Researcher: How does an antibody grip a largely helical surface where leucines and phenylalanines lie among charged and polar side chains? The target is the sulfurtransferase TusD from Alteromonadaceae.

Target sequence: MATFGLLVTHAPFEQQHAFTAYRFALSALALGHEIKGVFFYQAGVQNANSYQAGHSDEFNVHQAWVELSAQHGIPLNVCVTAANRRGVINAQDAKDNDRQGFNLTEPFIEVGLGDLVQLSQVSDRVIQF

Starting antibody Fv: VH: QVQLQQSGPRLVRPSQTLSLTCAISGDSKSSTNHALSWIRQSPSRGLEWLGRTTFKKSWGNYYAVSVKSRITVNPDTSRNQFTLQLNSVTPEDTALYYCARVPADLFIFFAFLYWGQGTLVTVSS VL: QSALTQPASVSGSPGQSITISCTGTSSDKYIGYFLSWYQQHPDKAPKVLLYDVSKRASGVSSRFSGSKSGNTASLTISGLQAEDQADYHCSSLGINLIWVFGGGTKLTVL

Here is the predicted structure of the unmutated complex.
Amino acid sequence: MATFGLLVTHAPFEQQHAFTAYRFALSALALGHEIKGVFFYQAGVQNANSYQAGHSDEFNVHQAWVELSAQHGIPLNVCVTAANRRGVINAQDAKDNDRQGFNLTEPFIEVGLGDLVQLSQVSDRVIQF
Amino acid sequence: QVQLQQSGPRLVRPSQTLSLTCAISGDSKSSTNHALSWIRQSPSRGLEWLGRTTFKKSWGNYYAVSVKSRITVNPDTSRNQFTLQLNSVTPEDTALYYCARVPADLFIFFAFLYWGQGTLVTVSS
Amino acid sequence: QSALTQPASVSGSPGQSITISCTGTSSDKYIGYFLSWYQQHPDKAPKVLLYDVSKRASGVSSRFSGSKSGNTASLTISGLQAEDQADYHCSSLGINLIWVFGGGTKLTVL
């Protein structure tokens, strides 16, 4: 048994990287490994964007992360700087900047890069996707 | 090469416990699975996944809803074996029982690559 | 509840192509995660053909291919041969870490 942290740097629709990260997480859990958390960075912050729409019969990676976190207690941490730069903002950010809405909600939590360092310290491996 | 060999009785009476064993042989222990599943097959239900266990009991046991209240899958690490126990059986539990394993490689695929030979279990008076 | 639906039977002639579907429920828990296809000849254990929807297992002919659209995965067998006559099963792993199988499809080669 190993412990993993996931570093996700790609948006859900650009390539298969975000889906591959989700698949890795699910397979690791099914084989009895532990996922300590997921850190969304760079373009990967778009996985936390609840406003991304797809066709009703498409796989929704955003919702898949939400369900995985709810089912297995996996933290979903989003780099605050990368998220704000890309228009992925929570309710407090929207209020502080006089925005009419927000698109980042629980279970996704805004954090700094210190949380990525801590993820690497508590995990046997951090896998970048 | 990894092989799964099944053993256990072929006839069980209603209300008793069905007990089957799957022994794993072949490859190094680094290539043995962290999980082993039991799957049964009947004409009326087709293939039905029943449950899985790992050598770490505390987080690895998952069971299908249909049998969850009656099933236990136990590892025996000293014998490299897994035992299925299904309590309170009825004729509806008559089926061909397989043990099966998913490879431990997280990046290759997750399908049941290795299957036991199958054990036909009849539940009748 | 969460089932994978397959047609009960499909038939084709030698040399033709056939497709077998596997459709999840409106929930996306099962289809599109670890969807795999198995071939099963009479009195034999299932043998994996495809995993991750479209990747062929070692030693499996390129005549077998897989695809997915929405909530439906498809197994396509081209250049149909007599030995392809068998039962075909799909399977997927759910987010709750429970495996589900489809009901199976009997392929007849005429």
């Amino acid at each position: 048994m190993a412990t993993f942290g996931l570093l996700v740097t790609h948006a859900p629709f650009e390539q298969q990287h975000a889906f591959t990260a989700y698949r890795f997480a699910l397979s690791a859990l099914a084989l009895g490994h532990e996922i300590k958390g997921v850190f969304f960075y760079q373009a990967g912050v778009q996985n936390a964007n609840s406003y991304q729409a797809g066709h009703s019969d498409e796989f929704n990676v955003h919702q898949a992360w939400v369900e995985l976190s709810a089912q297995h207690g996996i933290p979903l941490n989003v780099c605050v700087t990368a998220a704000n730069r890309r228009g992925v903002i929570n309710a407090q950010d929207a209020k502080d900047n006089d925005r009419q809405g927000f698109n980042l909600t629980e279970p996704f939590i805004e954090v700094g890069l210190g949380d990525l360092v801590q993820l690497s310290q508590v995990s046997d491996r951090v896998i970048q996707f | 090469q990894v092989q799964l060999q099944q053993s256990g009785p072929r006839l069980v009476r209603p209300s008793q416990t069905l007990s089957l064993t799957c022994a794993i042989s072949g490859d190094s222990k680094s290539s043995t699975n962290h999980a082993l599943s039991w799957i049964r097959q009947s004409p009326s239900r087709g293939l039905e996944w029943l449950g899985r266990t790992t050598f770490k009991k505390s987080w690895g046991n998952y069971y299908a809803v249909s049998v969850k209240s009656r099933i236990t899958v136990n590892p025996d690490t000293s014998r490299n074996q897994f035992t299925l126990q299904l309590n309170s059986v009825t004729p509806e539990d008559t089926a061909l029982y397989y043990c099966a394993r998913v490879p431990a490689d997280l990046f290759i695929f997750f399908a049941f690559l290795y299957w036991g030979q199958g054990t036909l279990v009849t539940v009748s008076s | 509840q969460s089932a994978l639906t397959q047609p009960a039977s499909v038939s084709g002639s030698p040399g033709q192509s056939i497709t077998i579907s596997c459709t999840g429920t409106s929930s996306d828990k099962y289809i599109g995660y670890f969807l795999s296809w198995y071939q099963q000849h009479p009195d034999k254990a299932p043998k994996v053909l495809l995993y991750d929807v479209s990747k062929r297992a070692s030693g499996v002919s390129s005549r077998f291919s897989g695809s997915k659209s929405g909530n439906t995965a498809s197994l396509t067998i081209s250049g149909l041969q007599a030995e392809d006559q068998a039962d075909y099963h799909c399977s997927s792993l759910g987010i709750n870490l429970i495996w589900v199988f489809g009901g199976g499809t009997k392929l007849t080669v005429l």

Modeller: The structures and binding effects here are all predictions, and none is measured. Numbering runs sequentially along each chain, without an antibody scheme.

Researcher: What about heavy A111→P in CDR-H3, with light I31→P and Y33→N in CDR-L1?

Modeller: This mutant is expected to hurt greatly. In the start, only light Y33 of the three makes steady contact, against target F59. Asparagine removes that ring and prolines may distort both loops, but there is no reliable pose to confirm either.

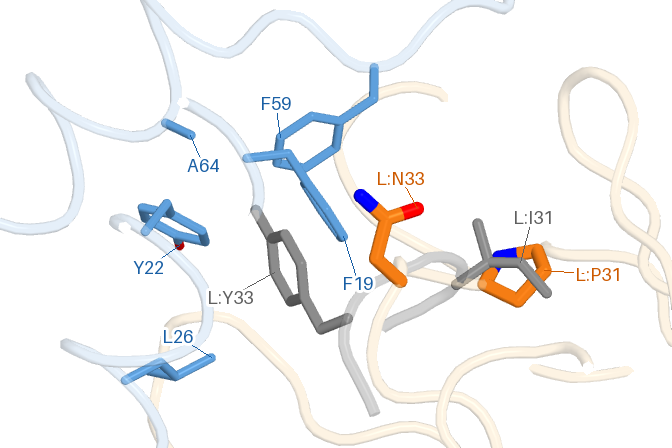
Light Y33→N and I31→P are overlaid on the earlier pose near target F19, Y22, L26 and F59, with old side chains gray, new ones orange and target residues blue. Here and below, any dashes link polar atoms that lie close in one sampled model; some don't hold up in repeat predictions, and the text doesn't count them.

Researcher: And heavy F110→Y, with light N96→Q and L97→D in CDR-L3?

Modeller: These are expected to hurt badly. Originally, heavy F110 rests on target S27, light N96 grazes target Q71, and light L97 lies against target L29, A30 and H72. The mutant's placement is uncertain, though a charge in that mostly nonpolar patch is plausibly costly.

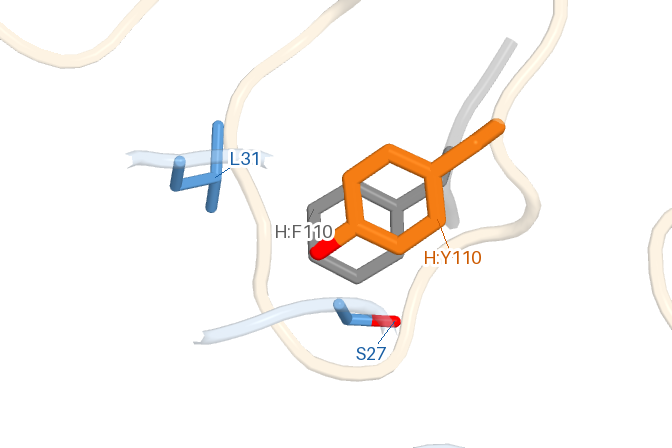
Heavy F110→Y is shown beside target S27 and L31.

Researcher: Suppose heavy F110→Y comes with light D28→I and D52→Y?

Modeller: That too is expected to hurt greatly, so the start remains the running best. Light D28 has no steady contact, but light D52 in CDR-L2 forms a salt bridge with target R23. Tyrosine cannot supply that charge, a possible cause in the absence of a dependable pose.

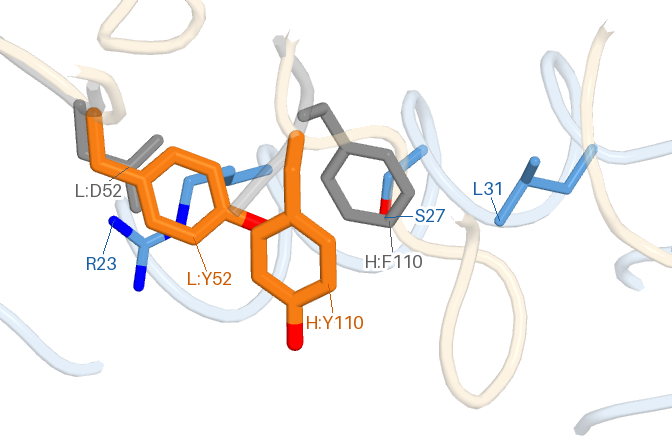
Heavy F110→Y and light D52→Y are overlaid on the earlier pose near target R23, S27 and L31.

Researcher: What do heavy L106→P and light I31→T do?

Modeller: They are expected to help, and both enter the running best. In CDR-H3, proline keeps leucine's contacts with target F24, S27, A28 and L31, gives up F4 and H33, and adds a backbone hydrogen bond to S27. Light T31 now brushes target Y22 and L26. Heavy F109 takes over target S27 from heavy F110 and gains target L31. Proline may settle the loop, but neither substitution is isolated.

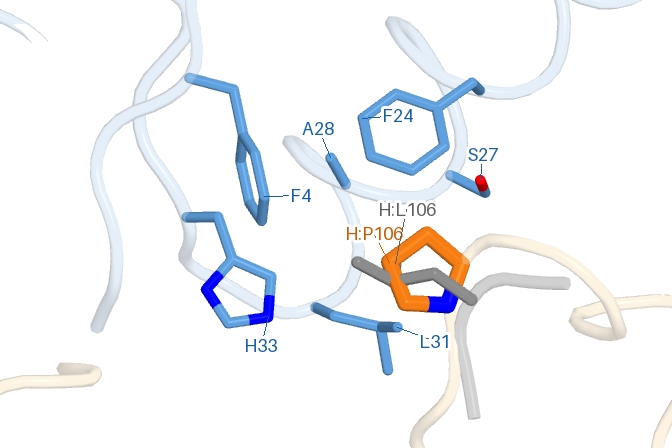
Heavy L106→P is shown among target F4, F24, S27, A28, L31 and H33.

Researcher: From there, heavy P106→L with light Y33→D?

Modeller: The pair is expected to hurt severely. Leucine regains target F4 but loses the hydrogen bond to S27. Light Y33 lies against target F19 and F59, whereas aspartate holds neither, suggesting that a small charged group suits these rings poorly.

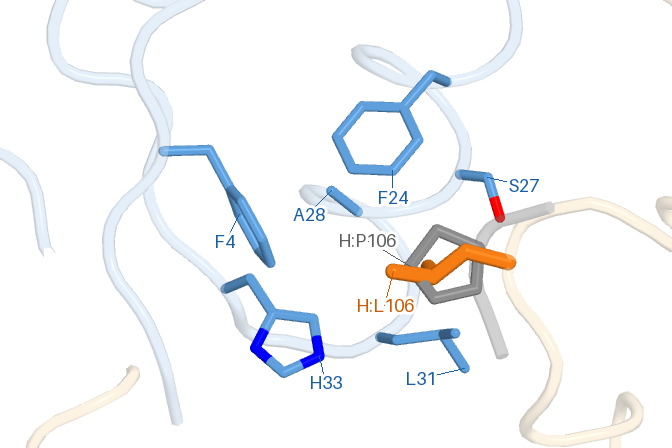
Heavy P106→L appears with target F4, F24, S27 and L31.

Researcher: How about heavy P106→I and F109→G, with light T31→L?

Modeller: Together they are expected to hurt greatly. Isoleucine loses target A28 and the S27 hydrogen bond. Glycine removes the ring covering target S27, A30 and L31, and the light-chain leucine loses threonine's faint contacts. Thinner coverage of this helix may be responsible.

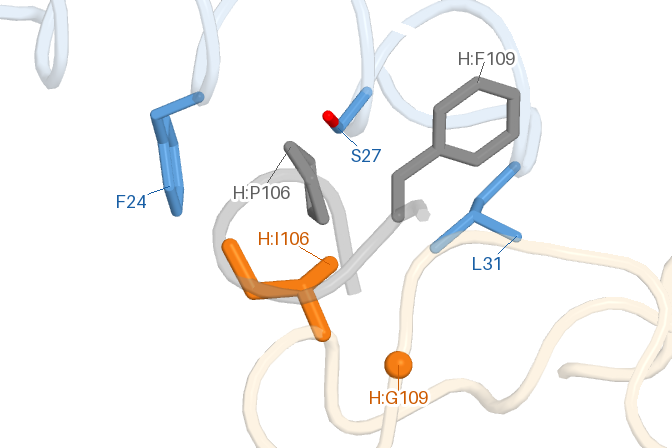
Heavy P106→I and F109→G appear near target F24, S27 and L31, with the old binder overlaid on the new pose.

Researcher: And heavy S58→M and P106→Q, plus light Y33→D?

Modeller: This combination is expected to hurt badly. Heavy S58 in CDR-H2 has no steady contact to lose. The mutant cannot be placed confidently, but glutamine may be too polar for proline's spot by target F24 and L31, and the light-chain ring facing target F19 and F59 is gone again.

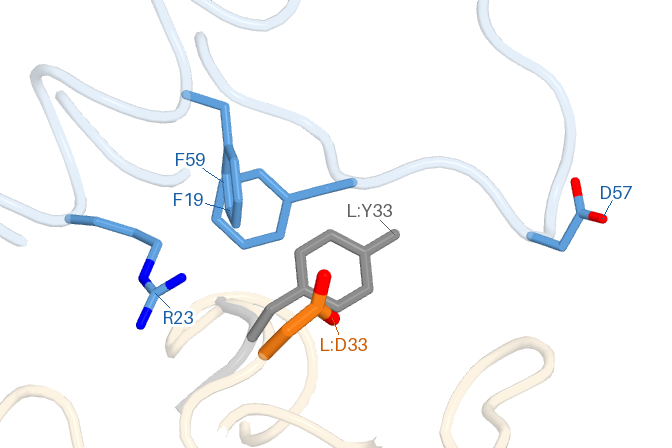
Light Y33→D is shown with target F19, R23, D57 and F59.

Researcher: What happens with light F34→L and G94→E?

Modeller: Predicted binding is about unchanged, and neither is carried forward. Leucine meets target R23 and L26 as phenylalanine does, so a ring may be dispensable there. Glutamate, like glycine, only skims target L26. Elsewhere, heavy F110 gains contacts on that helix as heavy F109 loses some.

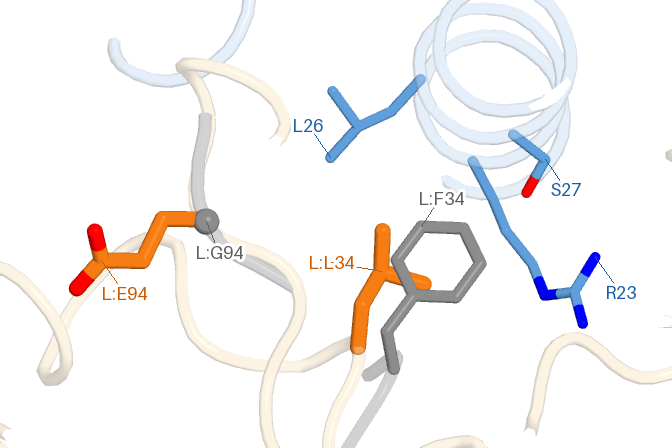
Light F34→L and G94→E appear beside target R23, L26 and S27.

Researcher: What about heavy H34→Q and P106→W, with light G94→T?

Modeller: The three are expected to help, making a new running best. Tryptophan keeps target F24, S27, A28 and L31 and reaches F4 and H33, though without proline's hydrogen bond. Heavy A35 and V102 close onto target L31, and heavy I108 gains a backbone hydrogen bond to target R23, while heavy F109 loses target S27 and L31. Neither heavy Q34 nor light T94 makes steady contact. The broad indole plausibly fills the nonpolar patch better, although its partners could act indirectly.

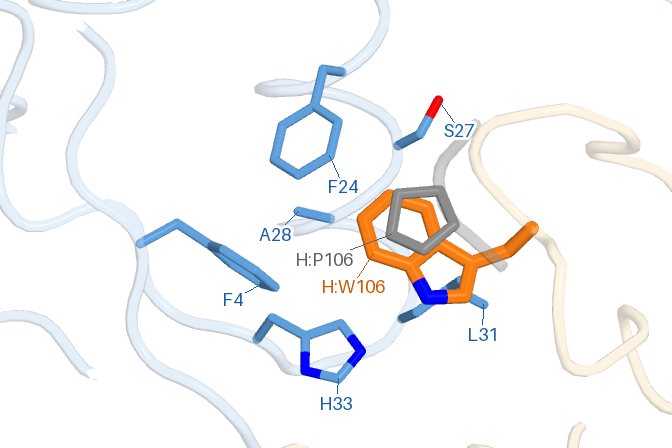
Heavy P106→W is shown among target F4, F24, S27, A28, L31 and H33.

Researcher: Then heavy S58→T, W106→P and L113→D?

Modeller: They are expected to hurt. Proline gives up target F4 and H33, heavy A35 and V102 leave target L31, and heavy F107 loses its backbone hydrogen bond to target R23. Threonine merely grazes target M1, and heavy position 113 makes no steady contact either way. The smaller side chain at heavy 106 is a likely contributor.

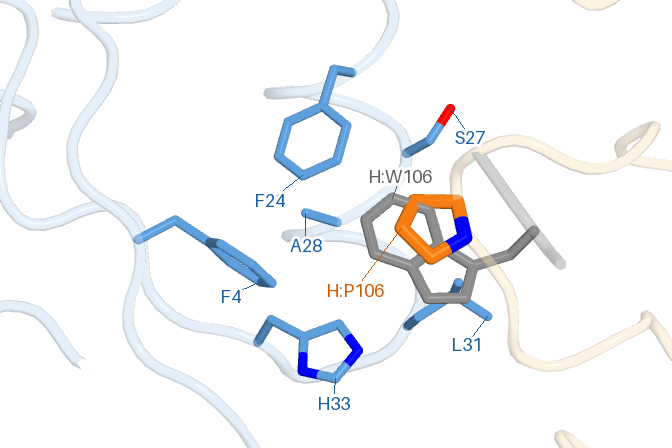
Heavy W106→P appears with target F4, F24, L31 and H33.

Researcher: And heavy W106→I with F110→L?

Modeller: This mutant is also expected to hurt. Isoleucine reaches the same target residues as tryptophan, perhaps less fully. Leucine keeps target S27 but loses phenylalanine's hold on A30 and L31, and the heavy F107 hydrogen bond disappears. Smaller aliphatic groups may cover this face less well than rings.

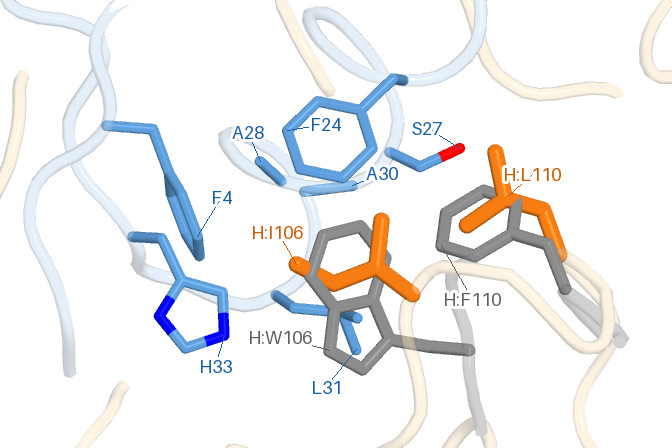
Heavy W106→I and F110→L are shown against target F24, S27, A30 and L31.

Researcher: How does heavy F110→Y fare with light F34→I?

Modeller: It is expected to hurt greatly. Tyrosine keeps target S27 and L31 but loses A30, and heavy R52 stops packing against that alanine too. Isoleucine retains target R23 and L26. The added hydroxyl may fit poorly, consistent with the other mutants carrying it, but these modest contact changes do not fully explain the drop.

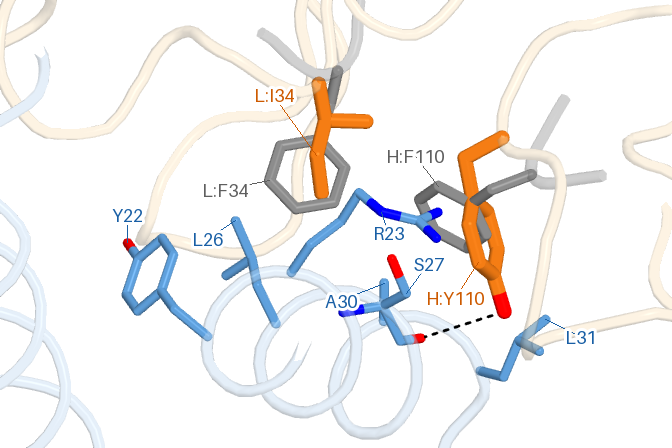
Heavy F110→Y and light F34→I appear near target R23, L26, S27, A30 and L31.

Researcher: What of heavy R52→N and light D52→E?

Modeller: These are expected to hurt severely. From CDR-H2, arginine hydrogen-bonds to the backbone of target L29 and A30 and leans on A30 and L31. Asparagine scarcely reaches A30. Glutamate preserves the salt bridge to target R23, although heavy I108 loses its hydrogen bond there. Losing arginine's reach may matter most, despite a new bond from heavy Y62 to the target L29 backbone.

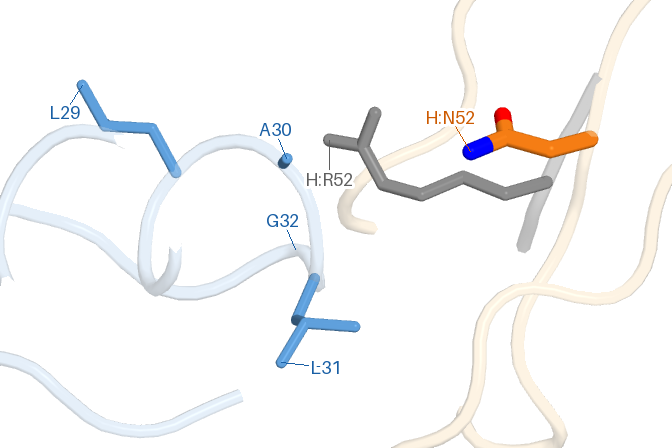
Heavy R52→N is shown beside target L29, A30, L31 and G32.

Researcher: And light F34→S with N96→H?

Modeller: The pair is expected to hurt badly. In the running best, light F34 covers target R23 and L26, and light N96 hydrogen-bonds to target Q71. Serine lacks nonpolar bulk and histidine may disrupt that bond, but no trustworthy pose emerges.

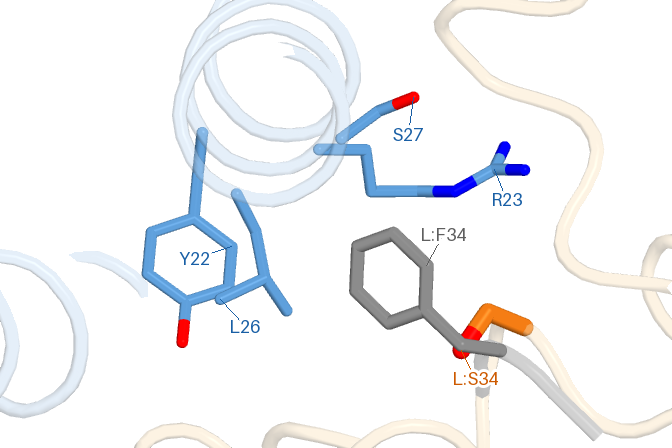
Light F34→S appears with target Y22, R23, L26 and S27.

Researcher: What about heavy A35→F, with light Y30→W and I95→Y?

Modeller: They are expected to hurt greatly. Beforehand, heavy A35 in CDR-H1 touches target L31, light Y30 lies along target F59, Q63, A64 and E67, and light I95 meets target E67, L68 and Q71, with a backbone hydrogen bond to H72. Each replacement is larger, so crowding is plausible, though the new contacts are uncertain.

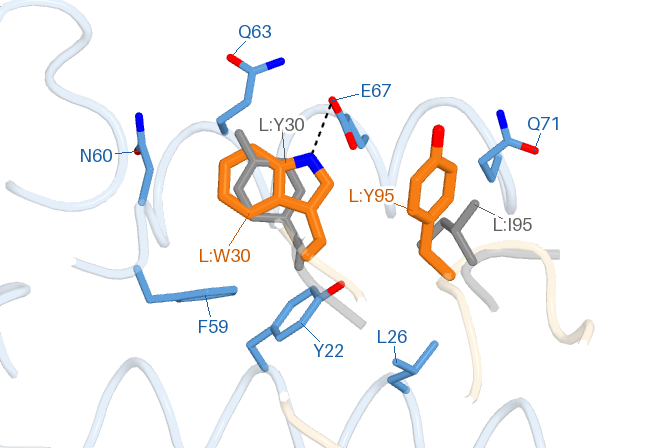
Light I95→Y and Y30→W are shown near target F59, Q63, E67 and Q71.

Researcher: Which design is best overall?

Modeller: The one carrying heavy H34→Q and L106→W with light I31→T and G94→T. Relative to the start, this set is expected to help greatly, and its interface is modelled with moderate confidence.

Final design: VH: QVQLQQSGPRLVRPSQTLSLTCAISGDSKSSTNQALSWIRQSPSRGLEWLGRTTFKKSWGNYYAVSVKSRITVNPDTSRNQFTLQLNSVTPEDTALYYCARVPADWFIFFAFLYWGQGTLVTVSS VL: QSALTQPASVSGSPGQSITISCTGTSSDKYTGYFLSWYQQHPDKAPKVLLYDVSKRASGVSSRFSGSKSGNTASLTISGLQAEDQADYHCSSLTINLIWVFGGGTKLTVL

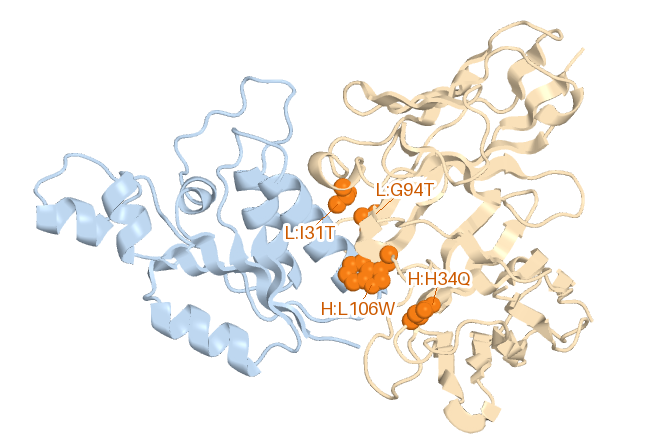
The whole final complex shows the target in pale blue and the binder in pale orange, with side chains that differ from the start as orange spheres.

Researcher: So what does this target want from a binder?

Modeller: The predictions favor broad nonpolar coverage of the target helix around F24 to L31: tryptophan at heavy 106, phenylalanine at heavy 107 and 110, leucine at light 93 and 97, and phenylalanine or perhaps leucine at light 34. Light Y30 and Y33 supply rings for target F59, while light I95 covers target L68. The favored polar anchors are a long hydrogen-bond donor at heavy 52, an acid at light 52 facing target R23, and an amide at light 96 facing target Q71.

They disfavor aspartate at light 33 or 97, tyrosine at heavy 110, serine at light 34, a short side chain at heavy 52, and extra bulk across heavy 35 and light 30 and 95. Because every mutant combines substitutions, each preference remains an inference.